# Shaping a minibinder for a Mycolicibacterium Clp R domain

The surface this binder covers, on a Clp R domain-containing protein from Mycolicibacterium, combines helices with two loops, one near the N-terminus and one midway along the chain. Hydrophobic side chains lie there among charged and polar ones.

Target sequence: MAGDVSAHFSDDGRAAVAAATAAARDGSAAEVTSEHLLAGVLRHADQELRELLTPFGLTADTARRRCLPGRPGDPVVDAPAFSKRVKEILRLANLTARQDDGRIGCAGIFVALMLRRDSAVMAYLRDKAEVDRLTSAARALTQR

The minibinder has 87 residues and meets this surface mainly through its second helix.

Starting design: SRRLRRLIALYRRTERAYRRAKRLFEEARAEARRMKAEGVDDEEALDAISRRILELSADIFLLELELEHTTDAIIDQIERDRRERGQ

This is the structural model for those sequences.
Amino acid sequence: MAGDVSAHFSDDGRAAVAAATAAARDGSAAEVTSEHLLAGVLRHADQELRELLTPFGLTADTARRRCLPGRPGDPVVDAPAFSKRVKEILRLANLTARQDDGRIGCAGIFVALMLRRDSAVMAYLRDKAEVDRLTSAARALTQR
Amino acid sequence: SRRLRRLIALYRRTERAYRRAKRLFEEARAEARRMKAEGVDDEEALDAISRRILELSADIFLLELELEHTTDAIIDQIERDRRERGQ
């Protein structure tokens, strides 16, 4: 398992993506959405990231509650596919990490969500100043 | 170039990991199907195979991202090597 995953994802980044998939499956969603991805990130965030995000209401519990259940009658799949939006977010996180010669962790995925102004994170923020401040602080955590 | 050789080696290593993950994924799915067909009702065993399928699905996607990036890096390096030979 550990040796089969991209060397560019840290253990917590890998765990976040797996948790996103599990959240989608548990909710009978047909796709892994950016809300699921945020929930996975917050579930596996380290203490520094959690302390940064908690004042904004960004916690594992709140993010999981915002994950919409699948529609009645949709096919139940054993491994929901990643939505186009989630694929774009993860590609951005990967590109950013390679420019910094770093690995992709929870903070990096969160920064990618913020850089794309993804609705999953924007729902927690009141204005552009909060967005800019949070993005900068999270970016600093990817560079430690 | 030495850099190009390193990138190709990385691609091959990543591709092997990707193929292994896909094989394990299909094996896990086949095991789940067998358990269902046999009427297995061991809740712990059913949960474990389900979690393994989900983890392998995530791993496969992450490896696909790695292959995409490494392919792009190889192409860029081939172009850089060509420019340097033409200079």

All structures and outcomes here are computed, and none has been measured at the bench. Each trial makes substitutions in the best binder so far, called the template, and is judged against it.

Trial 1. Q: On the binder's second helix, Leu62 rests against target Val5, Phe9, Arg14 and Val17, while Glu68 forms a salt bridge with target Arg91. Is the Leu62Tyr/Glu68Tyr variant a weaker or stronger partner? A: Much weaker, the prediction says. No reliable bound arrangement emerges, so there are no new contacts to inspect. Crowding at position 62 and a lost charge pair are both plausible causes.

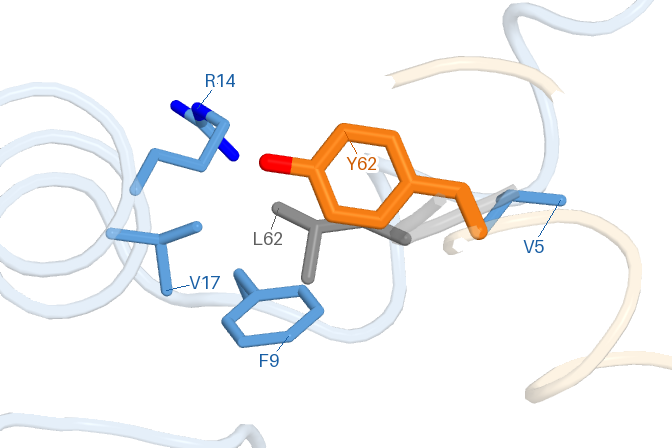
Leu62Tyr, with the old side chain gray, the new one orange, and target Val5, Phe9, Arg14 and Val17 blue. In every panel, a dashed line is a polar contact in that particular model; the text goes by what most predictions agree on, which may be fewer bonds.

Trial 2. Q: Arg29, on the binder's first helix, pairs with target Asp78, and binder Leu54 lies against target Thr21, Ala22 and Arg25. With Arg29Lys and Leu54Thr, is binding tightened or loosened? A: Loosened, as modelled. Lysine touches Asp78 without a salt bridge, threonine hydrogen-bonds to Arg25, and binder Ala58 leaves target Val17 and Ala18. The new bond may not repay those losses.

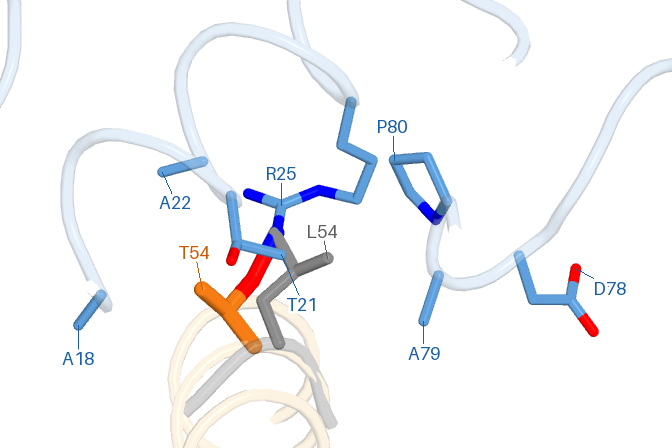
Leu54Thr beside target Thr21, Ala22 and Arg25.

Trial 3. Q: Binder Leu54 meets target Thr21, Ala22 and Arg25; binder Ser57 grazes the middle loop; and binder His69 hydrogen-bonds to target Arg98. Do Leu54Met, Ser57His and His69Phe weaken or strengthen the association? A: They greatly strengthen it in the prediction, and this becomes the template. The binder shifts. Methionine reaches target Ala79 and Pro80, histidine hydrogen-bonds to the Pro80 backbone, and phenylalanine settles among target His8, Phe9, Arg91, Asn94 and Ile104. Fuller packing at both ends of the site probably helps, though the individual contributions cannot be separated.

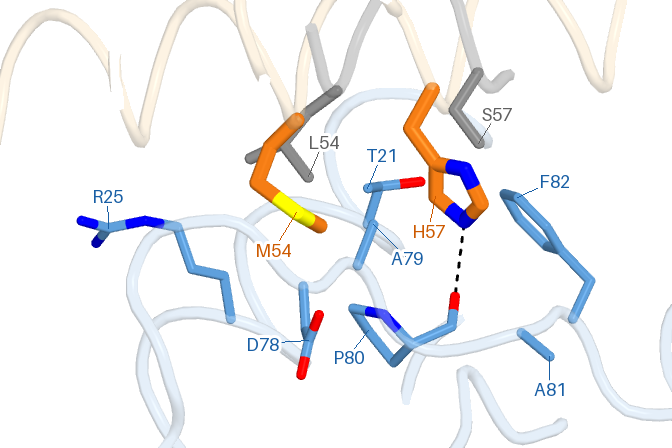
Leu54Met and Ser57His near target Thr21, Arg25, Ala79, Pro80 and Phe82.

Trial 4. Q: Binder Phe69 occupies that pocket, while binder Arg13 and Ala73 just brush target Val5 and Arg98, respectively. Is the Arg13Phe/Phe69Tyr/Ala73Arg variant a weaker or stronger partner? A: Far weaker, by prediction. With the binder repositioned, its Phe13 meets target Asp4, its Arg73 finds no lasting partner, and its Tyr69 leaves the pocket for Arg98. The added hydroxyl may be hard to accommodate.

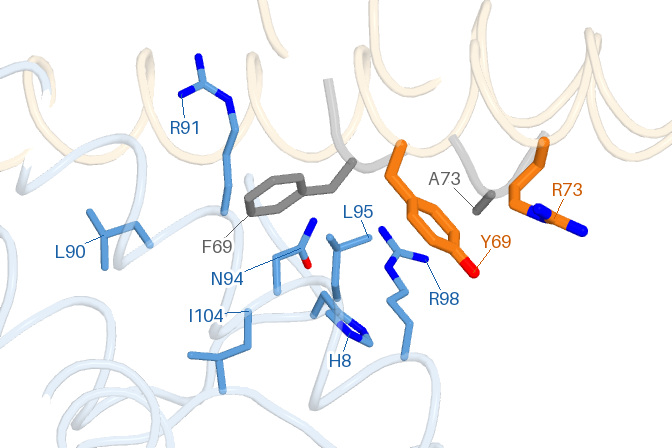
Phe69Tyr and Ala73Arg with target His8, Arg91, Asn94, Arg98 and Ile104.

Trial 5. Q: Binder His57 lies along target Ala79, Pro80 and Phe82, and binder Phe69 fills its pocket. With His57Trp and Phe69Ser, is binding tightened or loosened? A: Loosened, going by the model. The binder moves, yet tryptophan preserves histidine's contacts, backbone hydrogen bond included. Serine bonds to target Arg98, making the vacated pocket the likelier cost.

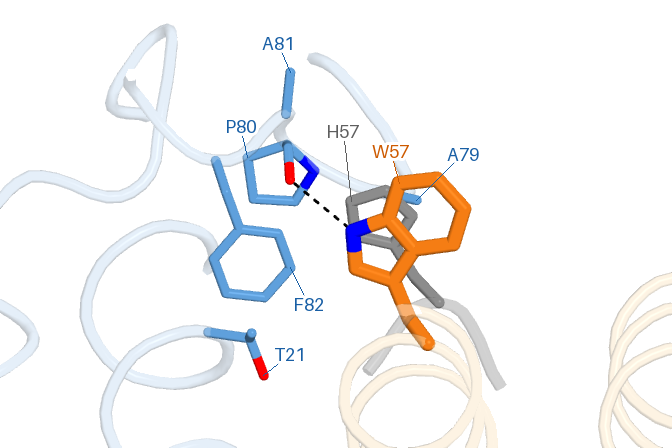
His57Trp against target Ala79, Pro80 and Phe82.

Trial 6. Q: Binder Glu66 hydrogen-bonds to target Ser6 and the backbone from Ala7 to Phe9. Binder Lys36 has no stable contact, and binder Asp72 skims target Arg98. Do Lys36Ile, Glu66Met and Asp72Ile weaken or strengthen the association? A: They are predicted to weaken it sharply. Neither isoleucine engages the target. Methionine touches target Val5, His8 and Phe9 but makes none of those hydrogen bonds, suggesting that this loop prefers a polar partner.

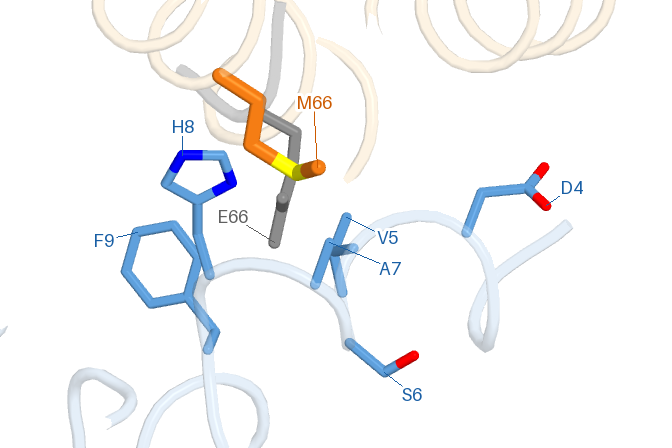
Glu66Met beside the target loop from Asp4 to Phe9.

Trial 7. Q: Binder Ser50 hydrogen-bonds to target Arg25; binder Phe61 nestles among target Val17, Phe82, Lys87 and Leu90; and binder Leu65 touches target Phe9 and Leu90. Is the Ser50Glu/Phe61Ile/Leu65Val variant a weaker or stronger partner? A: Much weaker, as computed. Glutamate gains a salt bridge to Arg25 and valine adds target Arg91 and Asn94, but the binder shifts and isoleucine misses Val17. Smaller, beta-branched side chains may fit this central patch poorly.

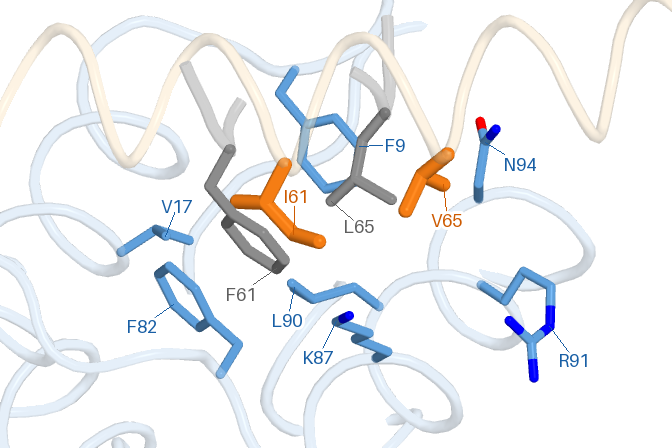
Phe61Ile and Leu65Val among target Phe9, Val17, Phe82, Lys87 and Leu90.

Trial 8. Q: Binder Thr14 hardly reaches target Val5, and binder Ile53 only skirts target Val76 and Val77. With Thr14Val and Ile53Tyr, is binding tightened or loosened? A: Seemingly neither: predicted binding is about the same, and the template stays. The new valine rests on Val5 and the tyrosine on target Asp78. These peripheral contacts may be too exposed to add much.

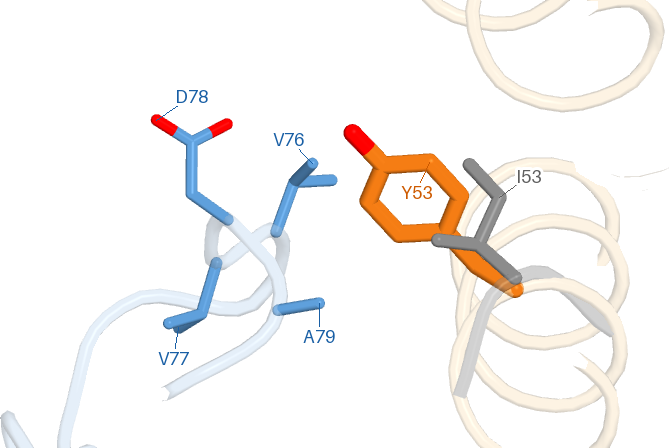
Ile53Tyr alongside target Val76, Val77, Asp78 and Ala79.

Trial 9. Q: Binder Leu46 grazes target Val76, while binder Phe61 sits in the central patch. Do Leu46Ile and Phe61Met weaken or strengthen the association? A: They weaken it, in the model. Isoleucine makes no lasting contact. As the binder shifts, methionine keeps target Phe82 but trades Val17, Lys87 and Leu90 for Thr21 and Ala81. A flexible chain probably spans the patch less well than a broad ring.

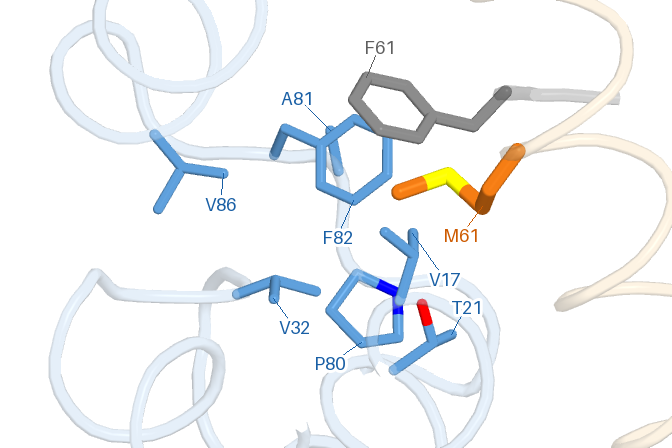
Phe61Met with target Val17, Thr21, Ala81 and Phe82.

Trial 10. Q: Binder Leu65 contacts target Phe9 and Leu90, and binder Glu66 bonds to the target's N-terminal loop. Is the Leu65Val/Glu66Asp variant a weaker or stronger partner? A: It is expected to be far weaker. Valine loses Leu90, and aspartate keeps the hydrogen bond to target Ser6 but none to the backbone. Each side chain is one carbon shorter with similar chemistry, so reach seems to matter.

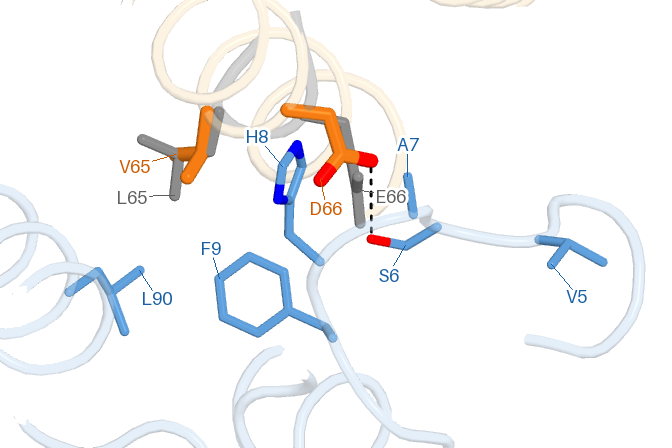
Leu65Val and Glu66Asp near target Ser6, His8, Phe9 and Leu90.

Trial 11. Q: Binder Ala58 faces target Ala18 and Thr21, and binder Glu66 bonds along target Ser6 to Phe9. With Ala58Val and Glu66Gln, is binding tightened or loosened? A: Tightened, by the look of the prediction, and both substitutions join the template. Valine keeps alanine's partners, perhaps filling the space better. Glutamine touches target Val5 and hydrogen-bonds to target His8 and the Asp4 backbone. Its amide has glutamate's reach but can also donate hydrogen bonds, which may suit this loop. Either substitution, or both, could account for the gain.

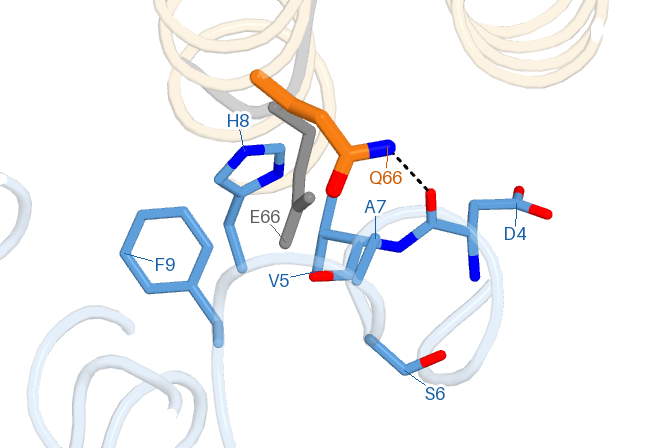
Glu66Gln with the target loop, including Asp4, Val5 and His8.

Trial 12. Q: Binder Asp59 forms a salt bridge with target Arg14, binder Leu63 covers target Asp4 and Val5, and binder Phe69 sits in its pocket. Do Asp59Asn, Leu63Asn and Phe69Ala weaken or strengthen the association? A: They greatly weaken the computed association. The binder shifts, its Asn59 meets Asp4 and Val5, and its Asn63 and Ala69 scarcely reach the target. Losing a charge pair and two hydrophobic side chains together probably explains the drop.

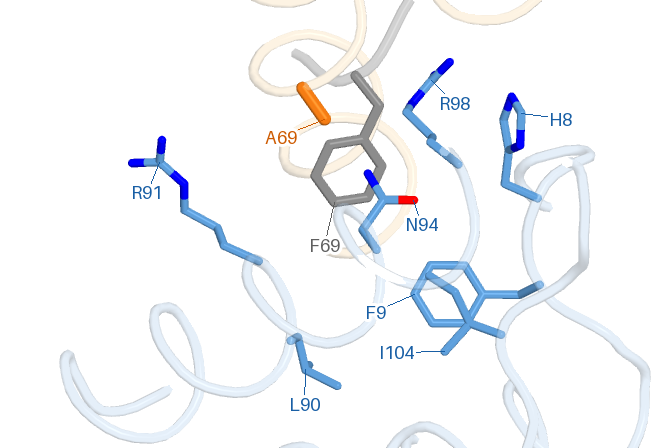
Phe69Ala amid target His8, Phe9, Arg91, Asn94 and Ile104.

Trial 13. Q: Binder Ile53 has no regular partner, binder Leu63 touches target Asp4 and Val5, and binder Phe69 occupies the pocket. Is the Ile53Lys/Leu63Pro/Phe69Tyr variant a weaker or stronger partner? A: Far weaker, as modelled. Lysine pairs with target Asp78, but the binder moves and proline loses contact. Tyrosine bonds to the target's Leu90 backbone while giving up His8, Phe9 and Ile104. Proline may distort the second helix, and tyrosine again seems an awkward fit.

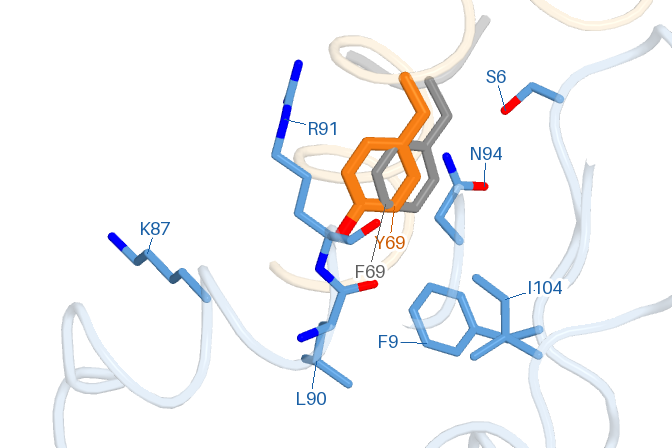
Phe69Tyr near target Phe9, Leu90, Arg91, Asn94 and Ile104.

Trial 14. Q: Phe25, on the binder's first helix, leans on target Ala79, and binder Leu65 bridges target Phe9 and Leu90. With Phe25Leu and Leu65Ala, is binding tightened or loosened? A: Greatly loosened, the prediction suggests. The new leucine loses Ala79, and alanine retains only Phe9. Both smaller side chains probably leave gaps in the hydrophobic packing.

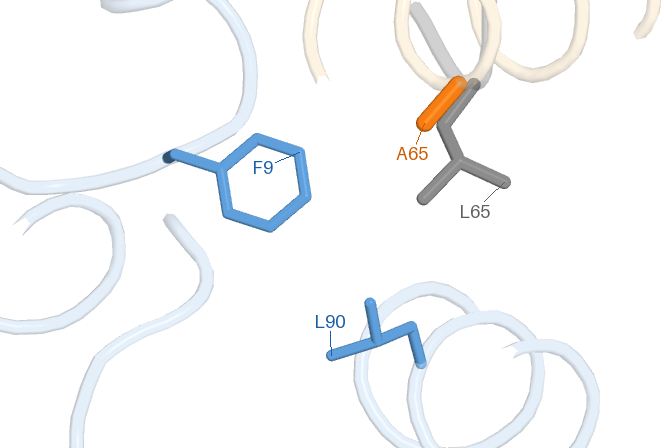
Leu65Ala opposite target Phe9 and Leu90.

Trial 15. Q: Binder Ala17 touches target Asp4, and binder Gln66 hydrogen-bonds to target His8 and the Asp4 backbone. Do Ala17Arg and Gln66Ile weaken or strengthen the association? A: They weaken it, by computation. Arginine adds a salt bridge to Asp4, while isoleucine rests on target Val5 and His8 without hydrogen bonds. As with methionine earlier, nonpolar contact here seems a poor replacement.

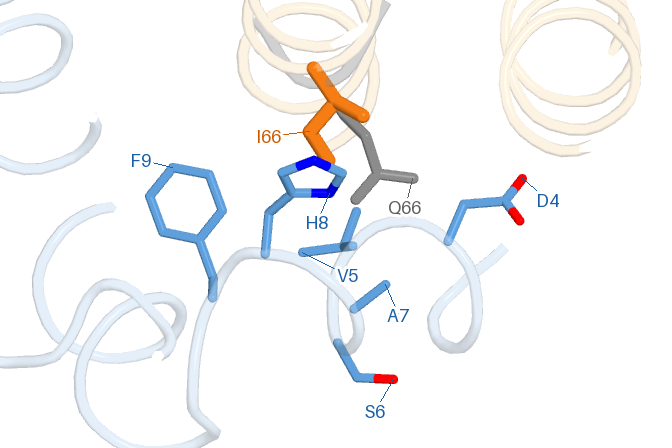
Gln66Ile beside target Asp4, Val5 and His8.

Trial 16. Q: Binder Met54 contacts target Thr21 and Arg25, binder Val58 meets target Ala18 and Thr21, and binder Phe61 covers the central patch. Is the Met54Phe/Val58Ile/Phe61Met variant a weaker or stronger partner? A: Much weaker, it is predicted. The larger residues at 54 and 58 touch more of the target helix, but methionine holds only target Ala81 and Phe82. The binder shifts, and its His57 loses the backbone bond to target Pro80. The added bulk, the missing ring at 61, or both may unseat it.

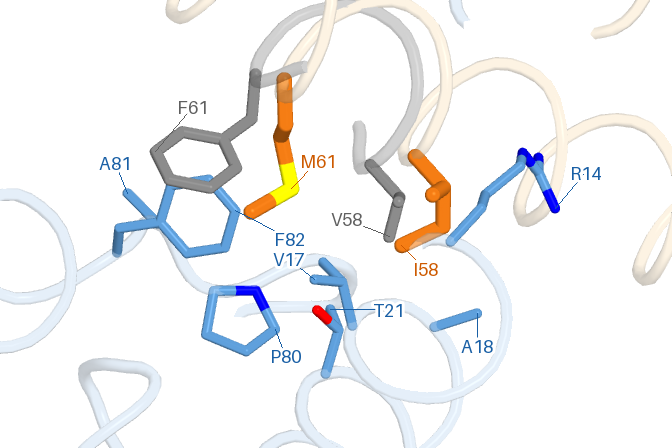
Val58Ile and Phe61Met with target Arg14, Ala18, Thr21, Ala81 and Phe82.

The best design is the template from trial 11, carrying Leu54Met, Ser57His, Ala58Val, Glu66Gln and His69Phe. It is predicted to bind far better than the starting design, with a confidently modelled interface.

Final sequence: SRRLRRLIALYRRTERAYRRAKRLFEEARAEARRMKAEGVDDEEALDAISRRIMELHVDIFLLELQLEFTTDAIIDQIERDRRERGQ

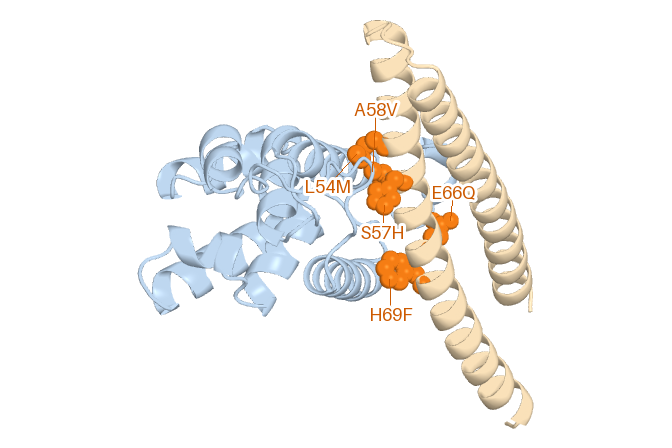
The final complex, with the target pale blue, the binder pale orange, and side chains that differ from the start as orange spheres.

Because substitutions always came in groups, the target's preferences at single positions are inferences. The predictions favor a hydrophobic stripe along the binder's second helix: Phe61 against target Val17, Phe82, Lys87 and Leu90; binder Leu62 and Leu65 around target Phe9; and binder Phe69 in the pocket reaching target Ile104. At the other end, binder Met54 and Val58 cover target Thr21, while binder Phe25 meets target Ala79.

Around that stripe, they favor well-placed polar groups. Position 57 suits a ring that can hydrogen-bond to the target's Pro80 backbone, and position 66 a long polar side chain, glutamine in the best design. Binder Asp59 and Glu68 pair with target Arg14 and Arg91, respectively.

The predictions disfavor designs that replace phenylalanine at 61 or 69, shorten Leu65, make position 66 short or nonpolar, put tyrosines at 62 and 68, or swap Leu63 for asparagine or proline. Extra salt bridges at the rim do not rescue the modelled binding when the central contacts suffer.